Engineer: The target is the SSB domain of Thermus aquaticus single-stranded DNA-binding protein: LNQVILMGNLTRDPDLRYTPQGTAVVRLGLAVNERRRGQEEERTHFLEVQAWRELAEWASELRKGDGLLVIGRLVNDSWTSSSGERRFQTRVEALRLERPT

The starting binder is this nanobody: EVQLVESGGRLVRTGGSLRLSCAASGFTSSIYVMGWFRQAPGKEREVVAAILLSRGTTTHASFVKGRFTISRDNAKNTVYLQMNSLKPEDTAVYYCAARVRRSGSDSSEFAYWGQGTQVTVSS

Predicted structure:
């Protein structure tokens, strides 16, 4: 089982792109605030969210600061940099996106 | 059915500018996204820019960002590609494409394509 549920606010305007094959993809920056038990201060987690196809196009019309509910899965990206260093990034691949109103 | 006709492709010098037009006809109210693609000799077709017709959200491929701008004319069902600072590597056939909303299904594929217009950038 690989599922995450997040609610937060966009940190920037959505970054909509199309693959060479014409498939829509959007990258979203999401700020998720949480207050840890026993602490008054909030901690903010900054997460990358990616959505595809029609969901991507829907999300592309949001704006920085908009609230967003994300249901998706964690995905690790890994690659080798030009200097030969292994690089890793975790992102959320969205299955559903909703405005929390 | 949707029909797309490109125009405006021609020979220009490096550093020049050119504006492509794509006129849509037929069931144009169903068009959801319009885009420009290009295909250079010996290369695969690639997206250049797209515009979502609901709010006019645009996106541009990173290789043309800052040089090309997609836009639309609401009164004429026409989409444009303004091409500035042209380079020889921009030489290609440029295609207009459209994605429509189909009854009972959602499709992310561009189903309608024009015949293309040739852009040639000389050094």
């Amino acid at each position: 089982l690989n599922q995450v549920i997040l609610m937060g606010n966009l940190t920037r305007d959505p970054d909509l792109r199309y693959t060479p094959q014409g498939t829509a993809v959007v990258r979203l920056g999401l700020a998720v605030n949480e207050r840890r038990r026993g602490q008054e201060e909030e901690r903010t987690h900054f997460l990358e969210v990616q959505a595809w196809r029609e969901l991507a196009e829907w999300a592309s019309e949001l704006r920085k600061g908009d609230g967003l509910l994300v249901i998706g899965r964690l995905v690790n990206d890994s690659w080798t940099s030009s200097s030969g260093e292994r690089r890793f990034q975790t992102r959320v691949e969205a299955l559903r996106l909703e405005r929390p109103t | 059915e949707v029909q797309l006709v490109e125009s405006g492709g021609r020979l220009v010098r490096t550093g020049g500018s050119l504006r492509l037009s794509c006129a849509a006809s037929g069931f144009t109210s169903s068009i959801y996204v319009m885009g420009w693609f290009r295909q250079a000799p010996g290369k695969e077709r690639e997206v250049v820019a797209a515009i979502l017709l609901s709010r006019g959200t645009t996106t541009h491929a990173s290789f043309v960002k800052g040089r090309f701008t997609i836009s639309r004319d609401n009164a004429k069902n026409t989409v444009y590609l303004q091409m500035n600072s042209l380079k020889p590597e921009d030489t290609a056939v440029y295609y207009c494409a459209a994605r429509v909303r189909r009854s009972g299904s959602d499709s992310s594929e561009f189903a309608y394509w024009g015949q293309g217009t040739q852009v040639t950038v000389s050094s």

Where do they meet?

Analyst: The site spans target strand and loop residues from P14 to A24, plus R53 and a helix bearing E54, E57, S60 and E61. Numbering is sequential along each chain, without an antibody scheme. All structures and binding effects here are computed rather than measured.

Engineer: With the starting nanobody as the reference, what does R55→T/T57→N in CDR2 do?

Analyst: It gives a predicted loss. Binder R55 rests against target E61 and hydrogen-bonds to its backbone, while binder T57 only grazes the helix. The candidate has no reliable pose, and the substitutions' effects cannot be separated.

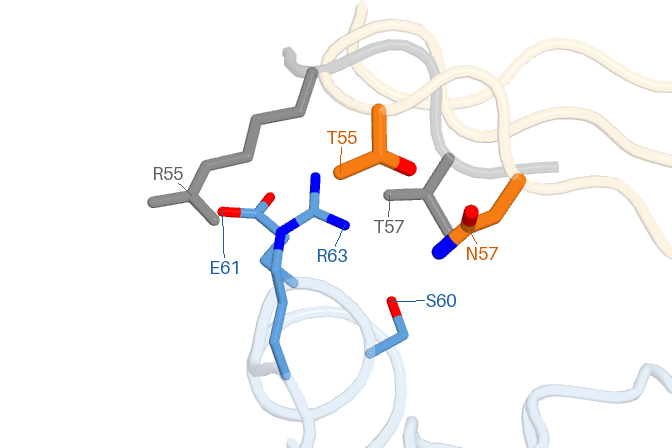
R55→T/T57→N near target S60, E61 and R63, with old side chains gray, new ones orange and target residues blue. Each close-up shows one of several predicted models, with close polar atoms joined by dashes; some don't hold up in repeat predictions, and the text doesn't count them.

Engineer: And D106→N in CDR3?

Analyst: Predicted affinity is essentially unchanged. Binder D106 lies against target E54, pairing like charges. Asparagine removes that charge but makes no lasting contact, while binder S107 gains a hydrogen bond to E54.

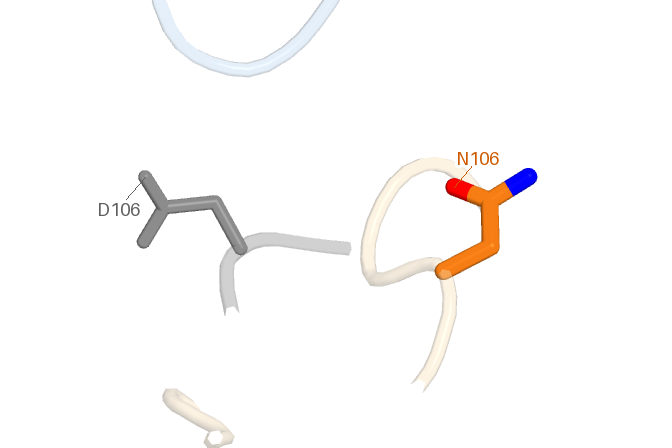
D106→N, with the old binder overlaid on the new pose.

Engineer: What about D106→Y/F110→Q, both in CDR3?

Analyst: The calculation disfavors it. Binder F110 sits against target Y18 and G22, so losing its ring may cost packing, but the new pose is uncertain and either substitution could be responsible.

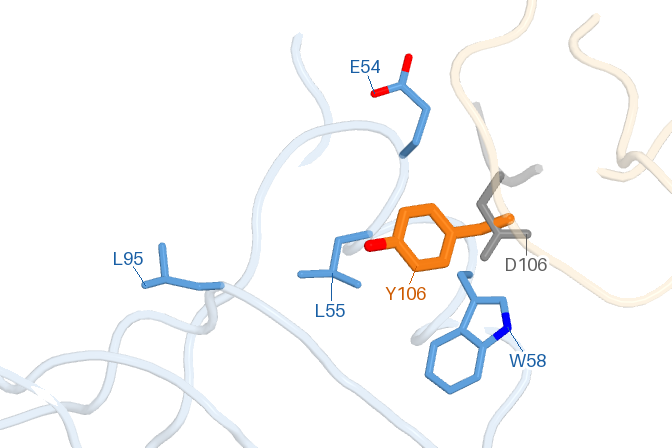
D106→Y near target E54, L55, W58 and L95, with the old binder overlaid on the new pose.

Engineer: How does D106→V fare?

Analyst: It is computed to be neutral. Valine only brushes target E54, and binder L52 loses contact with target L16. Again, removing the negative charge is not enough.

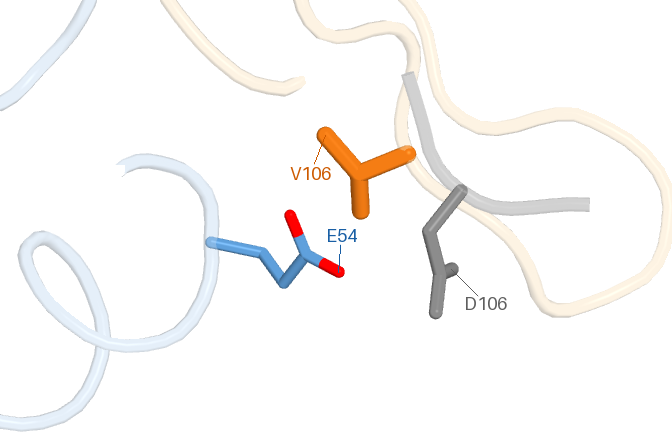
D106→V beside target E54.

Engineer: And R99→W/S108→P in CDR3?

Analyst: That is expected to reduce affinity. Tryptophan cannot keep binder R99's salt bridge to target E57, and proline may constrain the loop where serine meets target R53. Without a dependable pose, both explanations are tentative.

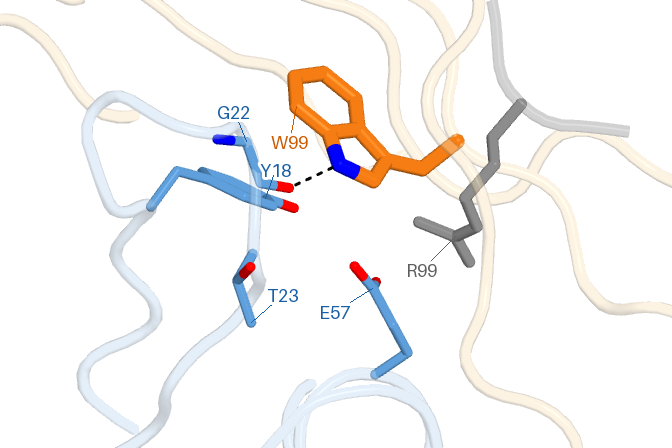
R99→W among target Y18, G22, T23 and E57.

Engineer: What does T59→M do in CDR2?

Analyst: The prediction stays level. Binder T59 contacts target L16 and Y18 and hydrogen-bonds to the L16 backbone. Methionine lacks the hydroxyl, but its placement is unresolved, leaving the tie unexplained.

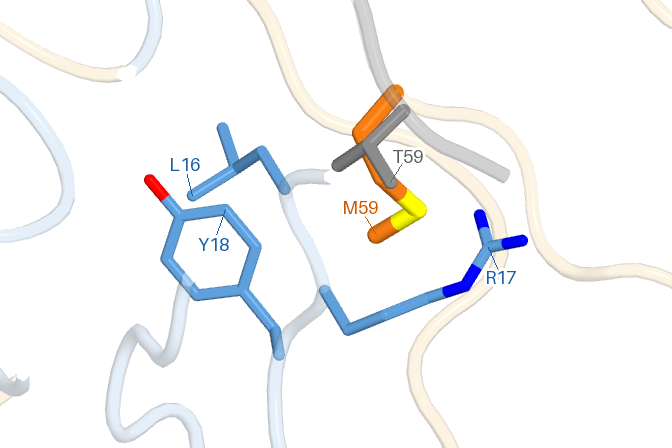
T59→M beside target L16, R17 and Y18.

Engineer: And L52→N, in the same loop?

Analyst: A predicted loss. Binder L52 nestles against target L16, E57 and E61. No trustworthy pose emerges, but a polar amide probably suits that packing less well than leucine.

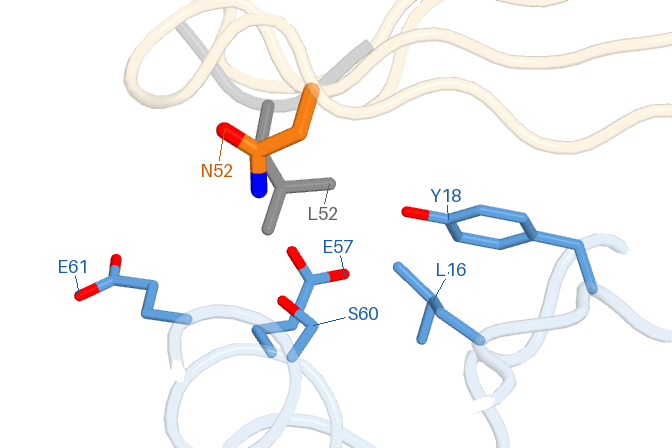
L52→N among target L16, Y18, E57, S60 and E61.

Engineer: What about D106→Y alone?

Analyst: It is disfavored by the calculation, so the earlier pair's loss need not come from F110→Q. Since asparagine and valine are tolerated, tyrosine may be too bulky near target E54, though its position is uncertain.

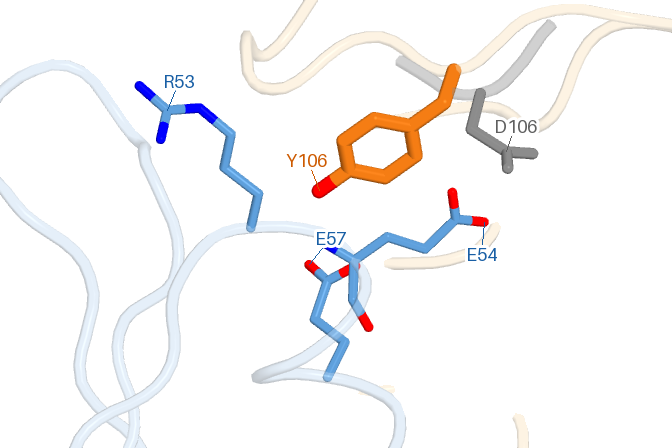
D106→Y near target R53, E54 and E57.

Engineer: And T57→I/S108→G, across CDR2 and CDR3?

Analyst: Expected affinity holds steady. Isoleucine meets target E61, while glycine loosens the contact with target R53. Binder framework residue V47 gains a backbone hydrogen bond with target P20, but binder T59 stops packing against target L16. These shifts may cancel.

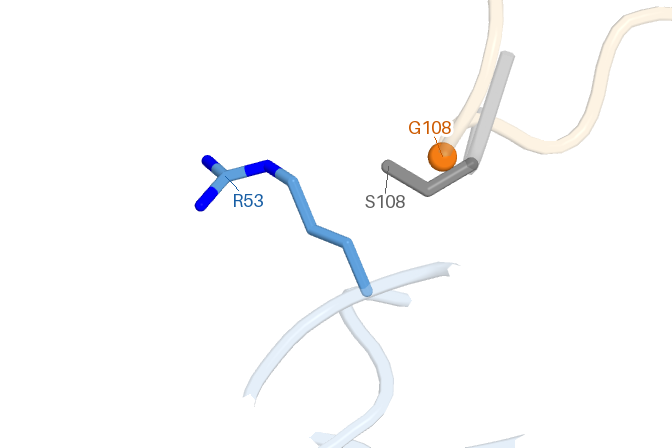
S108→G beside target R53.

Engineer: How does R55→N compare?

Analyst: It is expected to reduce affinity. Although binder R55 sits near the likewise positive target R63, its hold on target E61 apparently matters more. Asparagine, which cannot be placed reliably, may lack the reach.

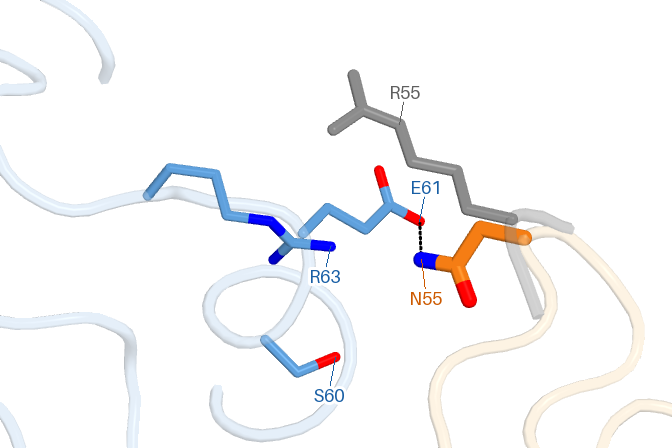
R55→N near target S60, E61 and R63.

Engineer: What about I31→L/R99→H, in CDR1 and CDR3?

Analyst: Neither gain nor loss is predicted. Binder position 31 has no stable contact either way. Histidine replaces the salt bridge to target E57 with a hydrogen bond, and binder S108 bonds to the target A24 backbone, while binder L52 loses target L16.

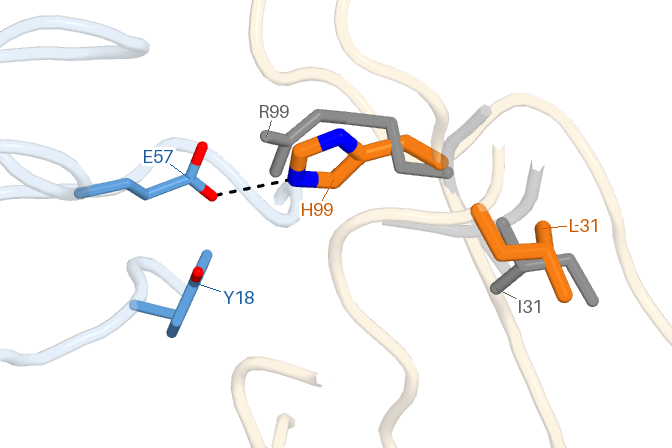
I31→L/R99→H with target Y18 and E57.

Engineer: And T57→I by itself?

Analyst: The calculation rates it about even. Isoleucine only skims target L16 and S60. Binder V47 again bonds to target P20, and binder T59 again loses its packing against L16.

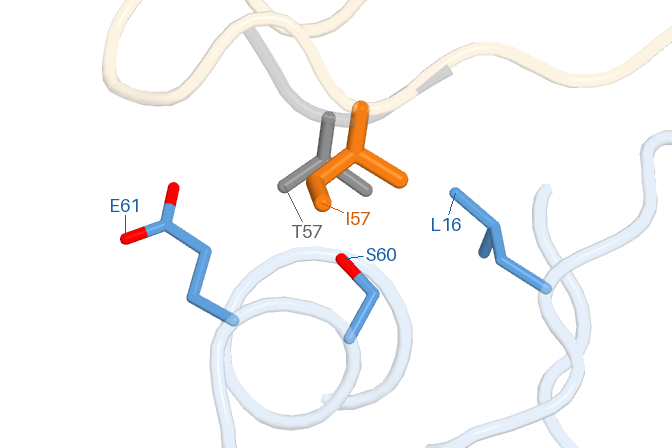
T57→I near target L16, S60 and E61.

Engineer: What of S54→R/S108→G, in CDR2 and CDR3?

Analyst: No real change is expected. Arginine gives up serine's hydrogen bond to target E61, and glycine loses target R53. New contacts from binder E46 and V47 to target P20 may compensate.

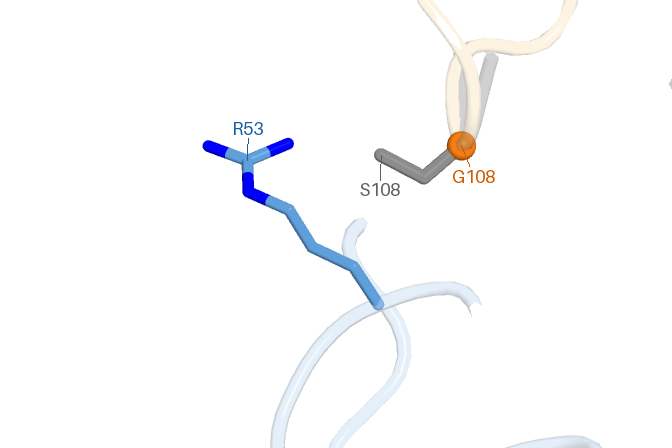
S108→G next to target R53.

Engineer: And R99→K/S108→G?

Analyst: That is a large predicted gain, and it becomes the reference. Lysine keeps the salt bridge to target E57, glycine sits lightly by target G22 and E54, and binder E46 and V47 engage target P20. Those P20 contacts also appear in neutral candidates, so they cannot alone explain the gain. A shorter cation and a more flexible loop may work together, but neither substitution is assessed alone.

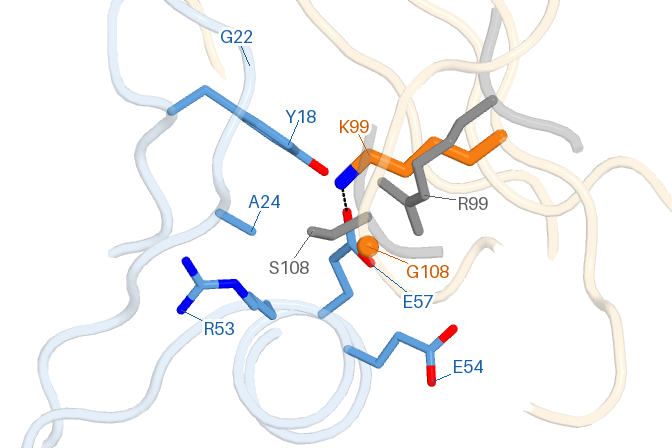
R99→K/S108→G among target Y18, G22, A24, R53, E54 and E57.

Engineer: From that reference, what does V33→K/T57→N do?

Analyst: The calculation strongly disfavors it. Binder V33, in CDR1, lies just within reach of target Y18 and E57, where lysine may not fit. However, there is no credible pose, and T57→N belongs to an earlier losing pair too.

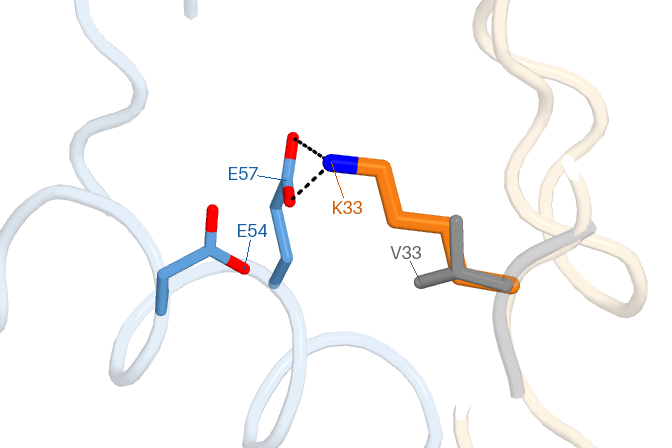
V33→K near target E54 and E57, with the old binder overlaid on the new pose.

Engineer: And T57→K?

Analyst: It is expected to enhance affinity slightly and is carried forward. Where threonine hardly reaches the helix, lysine lies against target S60 and hydrogen-bonds to the backbones of target P14 and S60. Its length and donor tip plausibly supply what isoleucine cannot.

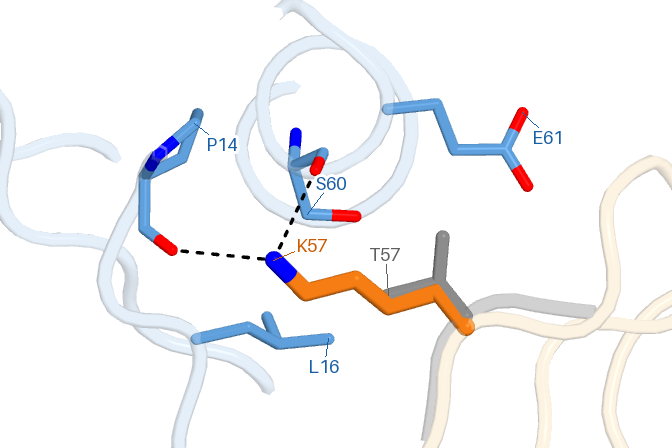
T57→K among target P14, L16, S60 and E61.

Engineer: How about T59→Y?

Analyst: The calculation favors it, making it the reference. Threonine contacts target L16 and Y18, whereas tyrosine lies along target R17 and Y18 and hydrogen-bonds to the Y18 backbone. A ring with a hydroxyl seems to suit this strand. Binder F37 also gains target Q21 and binder K57 gains L16, while binder E46 leaves target P20.

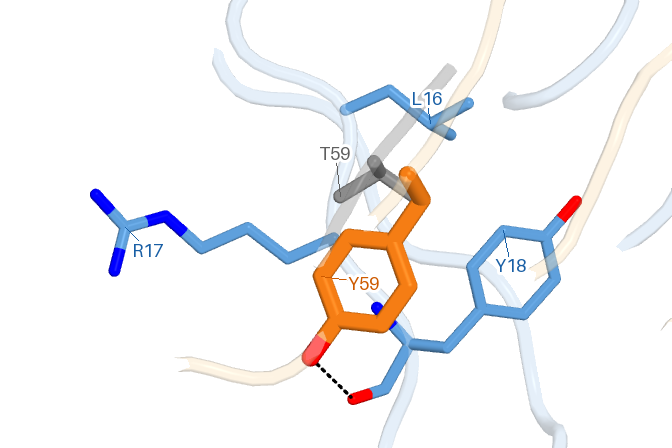
T59→Y beside target L16, R17 and Y18.

Engineer: And S54→R on this reference?

Analyst: Predicted affinity is about the same, so serine stays. Arginine turns the hydrogen bond with target E61 into a salt bridge, but binder R55's backbone loses its bond to E61 and binder K57 loses target L16, perhaps offsetting it.

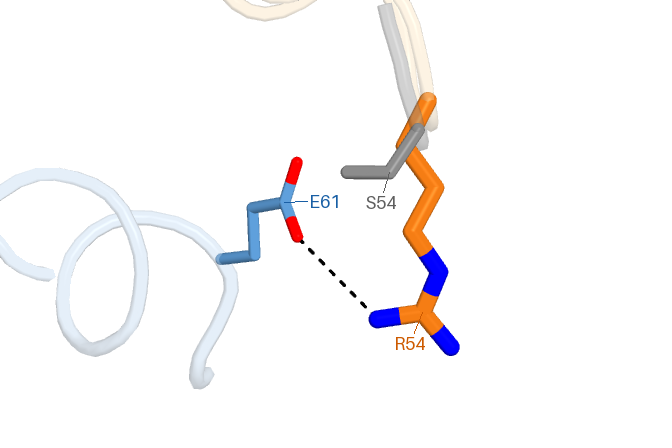
S54→R beside target E61.

Engineer: Which design is best overall?

Analyst: The one carrying T57→K/T59→Y/R99→K/S108→G, a large predicted gain over the start, with a confidently modelled interface: EVQLVESGGRLVRTGGSLRLSCAASGFTSSIYVMGWFRQAPGKEREVVAAILLSRGKTYHASFVKGRFTISRDNAKNTVYLQMNSLKPEDTAVYYCAAKVRRSGSDSGEFAYWGQGTQVTVSS

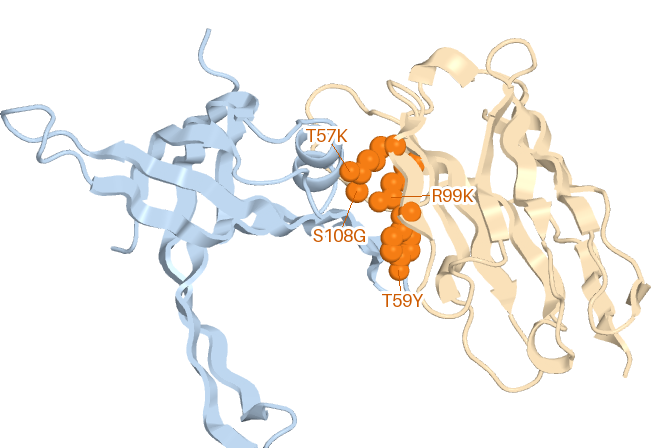
The final complex, with the target pale blue, the binder pale orange and substituted side chains as orange spheres.

Engineer: So what does this target want from a binder?

Analyst: Along its acidic helix, the predictions favor cations and hydrogen-bond donors. Binder K99 pairs with target E57, binder R101 with target E54, and binder S54 and R55 bond to target E61. Binder Y32 also bonds to E57, while binder K57 reaches backbone groups. K99 is favored in combination with glycine at 108.

Around target L16 to G22, they favor hydrophobic and aromatic packing from binder F37, V47, A50, L52, Y59 and F110, with V47 and Y59 also bonding to the target backbone.

In the binder, they argue against making L52 polar, shortening R55 or putting a bulky ring at 106. V33→K, T57→N, R99→W, S108→P and F110→Q are suspect, though seen only in pairs. Charge matching alone brings no predicted gain at binder 54 or 106, so a side chain apparently must also fit and preserve its neighbors' contacts.